# Substitutions in a nanobody directed at the toxin HigB-2

The target is the bacterial toxin HigB-2: MEFVRFPAFEKSAAGLLSEVDILDLEMHLAVYPHAGDLIPGGRGLRKLRRPAKGRGKRGGARVIYYHVNAQHLILHIVAYAKNEQEDLDRRQLQILAQLVKTEFP

The starting nanobody, numbered sequentially along its chain, is: EVQLVESGGGLVQAGGSLRLSCAASGSTSNIFDERWYRQAPGKQRELVASIFLGDLTDYVDSVKGRFTISRDNAENTLYLQMNSLKPEDTAVYYCWDRRNNGGSESYWGQGTQVTVSS

Modelled complex:
């Protein structure tokens, strides 16, 4: 299993997920590439909850990723802090899906 | 704490241009989503433009090709360049952002009035 970290992932994960957290996530997805839930309307994007060791909080983080099954490849697209409000909205999901399509048509 | 302050609003003739600024206090390292909204009298507040993840811009159809959202990280300021203004663009304009800190906090500015005369 190979992993690609999109620039959007690296920027959004900064201060939220440590390198140890990301390596642990990658080890988990190497065994269970479909551990994350398919996002309705996400065109194959998956969402996985992970422990977050970001800025002074032990709250959960959400990681959006895509599994390219034919290439044994996982694309880390974005990470964001869990809050009481909704996940990514439909417009944001369409943006991320298009980003995947542009980079991996 | 983050505070957002809009400026650059005013009165302009149709066909004119105006540049709105949204100065933010605090760090830019945790910004997840940034937007301009507007609210005309008697209407609901509506999205105008956004930058998702610092780089992915989007616009509502009514402003595509006329408005440009951008950010200056050195000045910690979000901009909305508005060209070819129409009377229908008359509204109070608000900036908004969401940060990836702790509880994924969001913040609103106080608004700046834009009036486009025919």

All structures and changes in binding described here are predictions, not measurements.

## D to L at position 55

The first step changes D to L at position 55, in CDR2, where the aspartate has no stable contact with the target. This yields a far looser predicted binder, and the starting sequence remains the parent. The variant cannot be placed reliably on the target, a failure the aspartate's contacts do not explain.

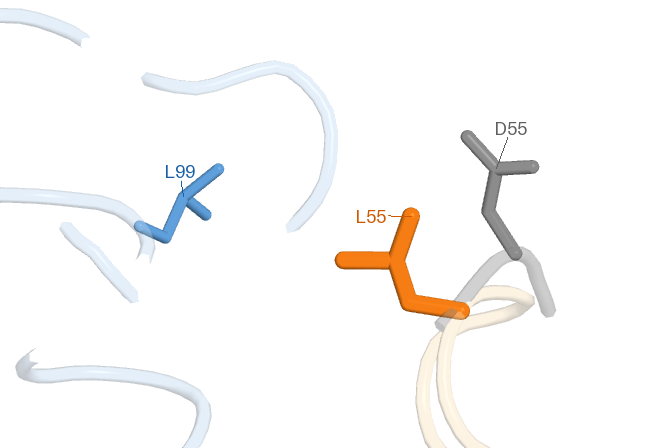
D to L at position 55 near target L99, with the old side chain gray, the new one orange and the target blue. Dashes in these pictures mark polar contacts in a single prediction; the description keeps to bonds found in a majority of the models.

## S to G at position 104

In CDR3, S104 rests against target N83 and hydrogen bonds to it through the backbone. After S to G at position 104, predicted affinity is higher, and the variant becomes the parent sequence. The hydrogen bond survives, since it needs no side chain. Glycine may let the loop adopt a more comfortable conformation.

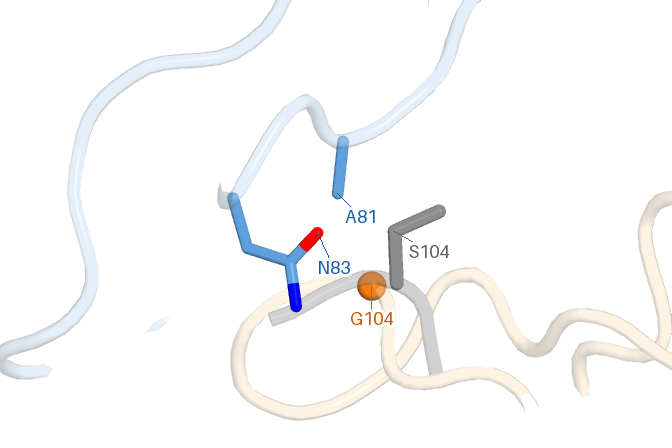
S to G at position 104, with target A81 and N83.

## D to W at position 55 and N to W at position 100

In the new parent, binder D55 forms a salt bridge with target K11, while N100 in CDR3 lies against target Y80 and hydrogen bonds to the backbone of S12, A79 and A81. With both changed to W, the computed verdict is detrimental, and the pair is discarded. The nanobody binds in a different pose, W55 meeting target Y80 and Q85, and W100 meeting I95, Q98, L99 and T102. Losing the polar anchors probably permits this shift, though neither substitution can be blamed alone.

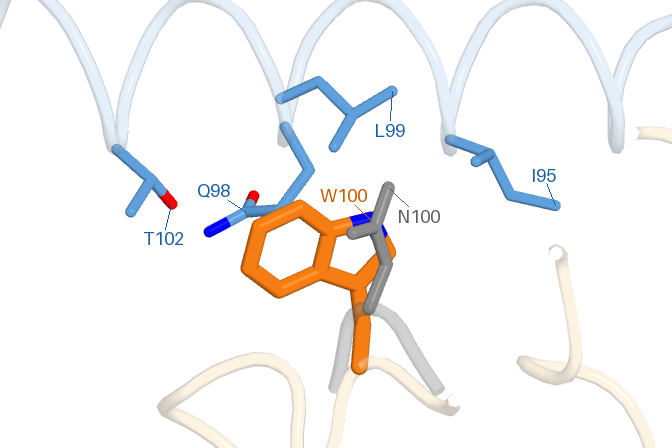
N to W at position 100, with target I95, Q98, L99 and T102 and the old binder superposed on the new pose.

## R to K at position 35 and F to W at position 52

R35 in CDR1 pairs with target D89, and F52 in CDR2 covers target Q92, I95 and L96. Changing them to K and W respectively gives a predicted binder about as tight as the parent sequence, which is kept. Both new residues retain those partners, consistent with their conserved chemistry. Elsewhere, binder Y59 gains a backbone hydrogen bond to target R91, L56 leaves target I95, and R98 switches its hydrogen bond from the target backbone at A81 to D87.

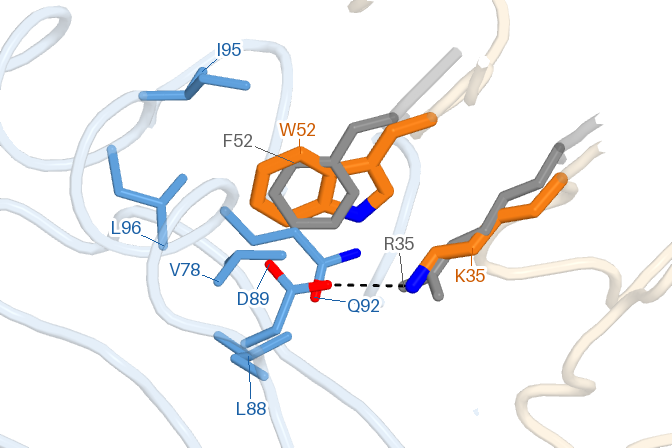
R to K at position 35 and F to W at position 52, with target V78, L88, D89, Q92, I95 and L96.

## D to L at position 55, with G104 present

D to L at position 55 now replaces an aspartate paired with target K11. It yields a looser predicted binder and is dropped. The leucine settles against target P7 and A8, but this nonpolar contact apparently cannot make up for the salt bridge.

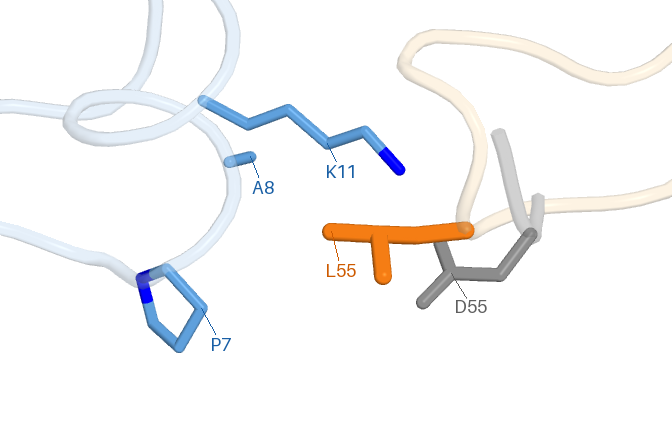
D to L at position 55, with target P7, A8 and K11.

## D to Y at position 33 and G to W at position 103

D33 in CDR1 hydrogen bonds to target Q92, and G103 in CDR3 grazes target R55, A81, K82 and N83. After D to Y at position 33 and G to W at position 103, predicted affinity is far lower, and neither is retained. No dependable pose emerges. Either large ring might crowd the interface, but their effects cannot be separated.

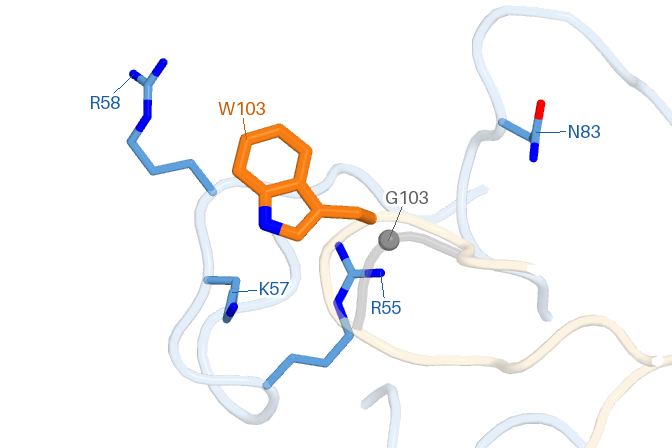
G to W at position 103, with target R55, K57, R58 and N83.

## E to R at position 105

E to R at position 105 reverses the charge of a CDR3 residue with no persistent target contact. The substitution is predicted to be detrimental, so the parent stands. Arginine finds no partner either, leaving the loss unexplained by contacts, although positive charge may be unwelcome in a loop facing target R55 and K82.

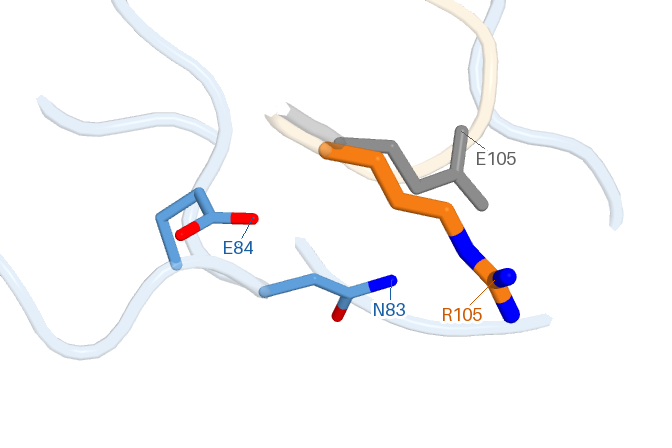
E to R at position 105, with target N83 and E84.

## G to D at position 103

This step tests G to D at position 103, where glycine only brushes target R55, A81, K82 and N83. The variant is expected to bind about as tightly as the parent and is not adopted. D103 makes a backbone hydrogen bond to target N83 but no salt bridge, which may be why its charge adds little.

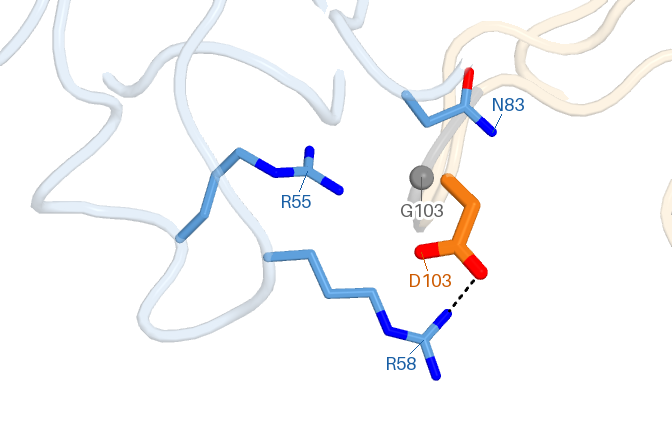
G to D at position 103, with target R55, R58 and N83.

## L to V at position 53 and G to D at position 103

L53 in CDR2 lies against target A8, S12 and V78. Changing it to V, together with G to D at the lightly engaged position 103, yields a tighter predicted binder, and both pass into the parent sequence. V53 keeps only target A8, D103 skims K82 and N83, and binder D58 gains contact with target I95. Since D103 alone was neutral, valine is the likelier cause, perhaps because it fits more easily against the target helix.

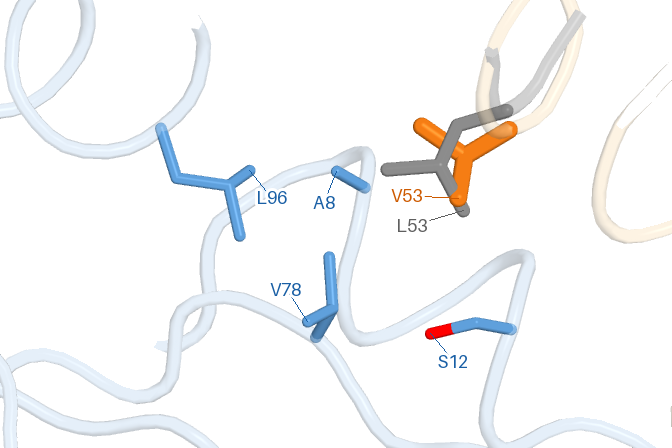
L to V at position 53, with target A8, S12, V78 and L96.

## N to M at position 30 and V to Q at position 53

N30 in CDR1 lightly touches target A14 and G15, while V53 sits against target A8. After N to M at position 30 and V to Q at position 53, computed affinity is far lower, and the parent is unchanged. The complex has no credible pose. A longer, polar glutamine may suit the snug site near A8 poorly, though methionine could also contribute.

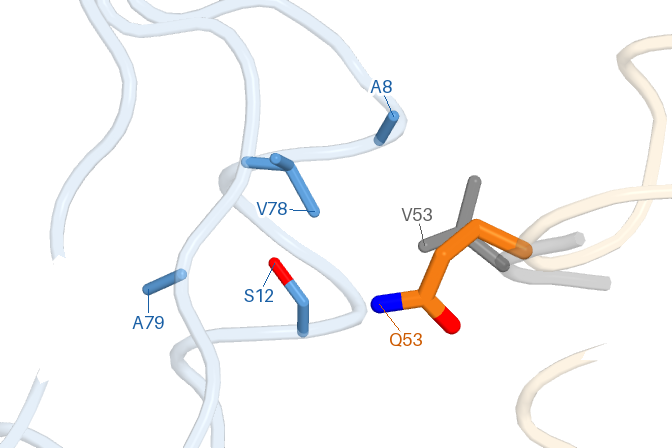
V to Q at position 53, with target A8, S12, V78 and A79.

## N to D at position 30 and D to Q at position 103

N to D at position 30 and D to Q at position 103 alter marginal contacts, with target A14 and G15 and with K82 and N83 respectively. The predicted effect is inconsequential, and the pair is set aside. D30 has no lasting partner, Q103 merely grazes target R58, A81, K82 and N83, and binder R98 reaches target E86. Both positions seem peripheral enough to tolerate these exchanges.

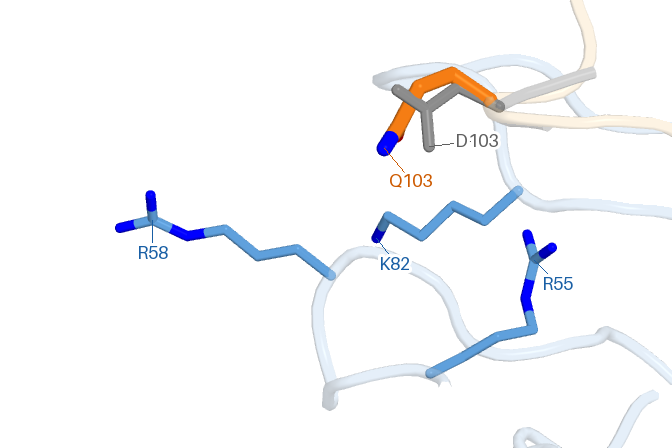
D to Q at position 103, with target R55, R58 and K82.

## D to A at position 55 and S to N at position 106

Binder D55 holds the salt bridge to target K11, whereas S106 in CDR3 has no regular partner. With A at 55 and N at 106, the modelled binder is looser than the parent, which is retained. A55 scarcely reaches K11, and N106 remains unengaged. The missing salt bridge is the probable cause, in line with the leucine result, although this step does not isolate it.

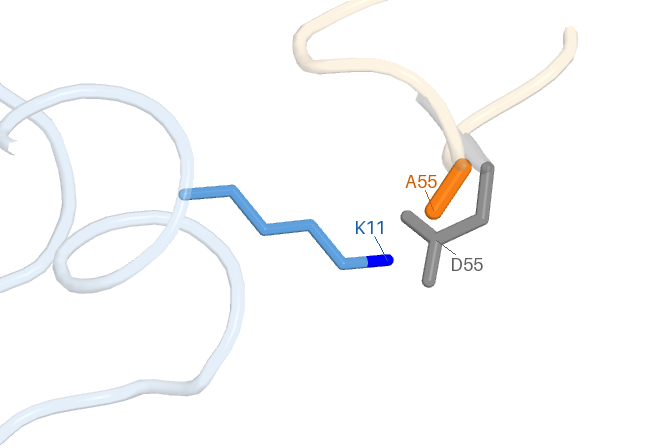
D to A at position 55, with target K11.

## F to L at position 52

F52 now contacts target L88, Q92 and L96. F to L at position 52 yields a tighter predicted binder, which becomes the parent sequence. Leucine keeps Q92 and L96. Binder R35 gains a hydrogen bond to target Q92 and R98 meets target E86, while framework L47 loses target R91. The site accommodates aromatic rings, but a smaller hydrophobic group may let its neighbors settle better.

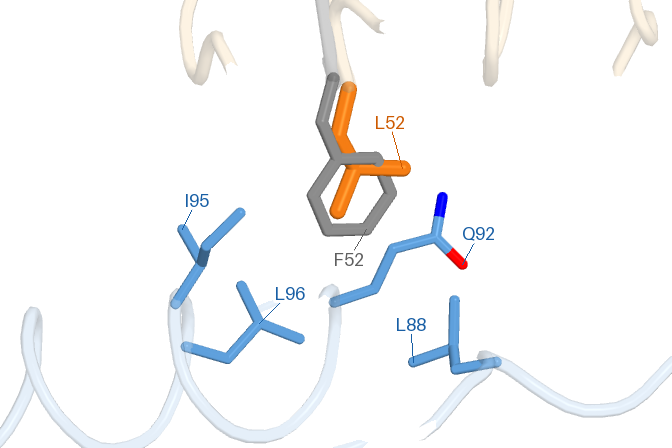
F to L at position 52, with target L88, Q92, I95 and L96.

## N to D at position 101

N101 in CDR3 makes only glancing contact with target R55. After N to D at position 101, predicted affinity is essentially the same, and the parent keeps asparagine. The aspartate forms no stable contact, suggesting that a nearby arginine does not guarantee a salt bridge.

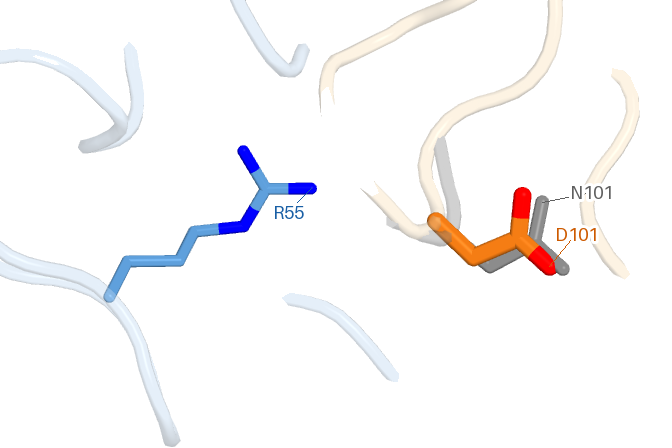
N to D at position 101, with target R55.

## V to L at position 53

V to L at position 53 restores the original residue where valine contacts target A8. The computed verdict is detrimental, and valine stays. Leucine spreads across target A8, K11 and S12, but binder L52 loses its hold on target Q92 and L96. The extra bulk seems to displace its neighbor, supporting valine's role in the earlier gain.

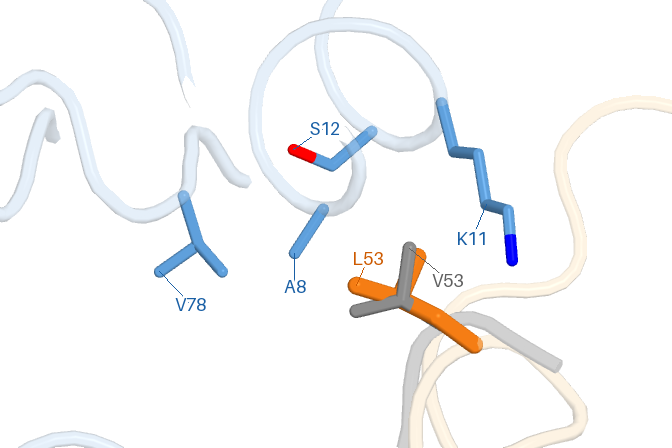
V to L at position 53, with target A8, K11, S12 and V78.

## R to Y at position 35

R to Y at position 35 replaces a salt bridge to target D89 and a hydrogen bond to Q92. The variant is predicted to bind far more loosely than the parent and is rejected. No trustworthy pose is found. Because lysine was tolerated here alongside W52, the positive charge probably matters, although the ring may also fit badly.

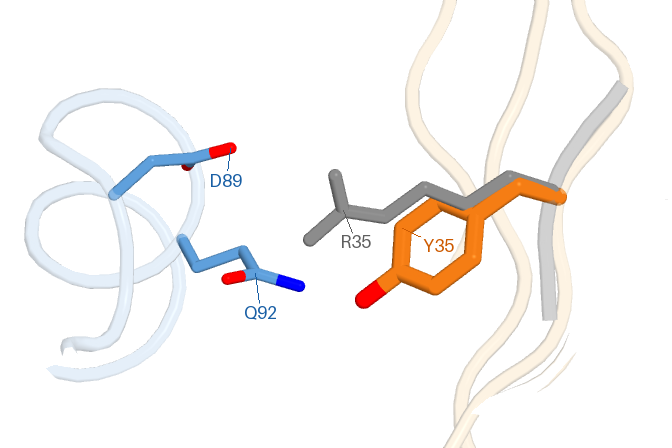
R to Y at position 35, with target D89 and Q92 and the variant superposed on the parent's pose.

## D to E at position 33 and G to E at position 102

D33 hydrogen bonds to target Q92, and G102 in CDR3 brushes target R55 and A81. Changing both to E yields a tighter predicted binder, and both are carried forward. E33 keeps the hydrogen bond, lies along Q92 and adds a salt bridge to target R91, whereas E102 only skirts target R55, A81 and K82.

Binder N30 gains a hydrogen bond to the target backbone at A14, and L47 regains target R91. In exchange, R35 and L52 lose target Q92, V53 leaves A8, and R35 approaches the like-charged R91. The longer reach of E33 is a plausible explanation, but neither substitution is tested alone.

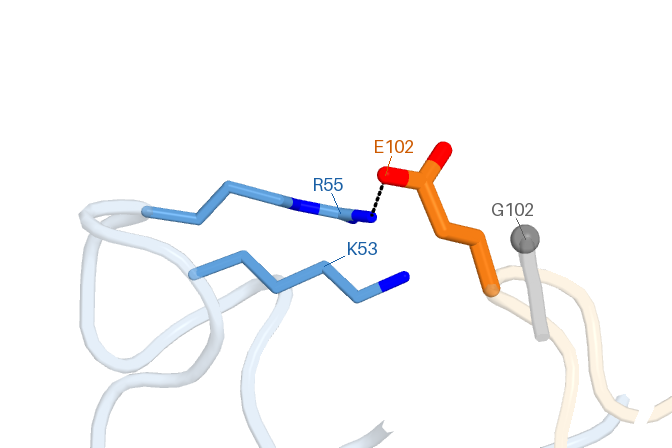
G to E at position 102, with target K53 and R55.

## The resulting design and the target's preferences

The best design carries E33, L52, V53, E102, D103 and G104. It has a confidently modelled interface and is predicted to bind far better than the starting nanobody.

Its sequence is: EVQLVESGGGLVQAGGSLRLSCAASGSTSNIFEERWYRQAPGKQRELVASILVGDLTDYVDSVKGRFTISRDNAENTLYLQMNSLKPEDTAVYYCWDRRNNEDGESYWGQGTQVTVSS

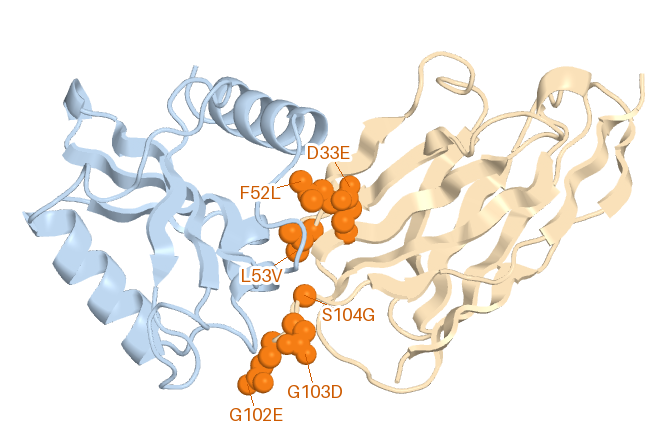
The final complex, with the target pale blue, the binder pale orange and the side chains that differ from the start as orange spheres.

The predictions favor complementary charges at the main anchors: a basic residue at binder position 35 for target D89, aspartate at 55 for target K11, and acidic residues at 33 and 58 for target R91. They also favor modest hydrophobic side chains in CDR2, with leucine at 52 against target I95 and L96, and valine at 53 against K11 and S12. Binder F32 and L56, never varied, add packing against target Y80 and L88 and against I95 and L99 respectively.

In CDR3, binder N100 and R98 hydrogen bond to the target backbone, and glycine is preferred to serine at 104, while positions 101 and 103 accept small or polar residues with little predicted effect. The predictions argue against removing the charge at 35 or 55, enlarging V53, or placing arginine at 105. Large aromatic residues at 33, 100 and 103 are also suspect, although each appears only in a paired substitution.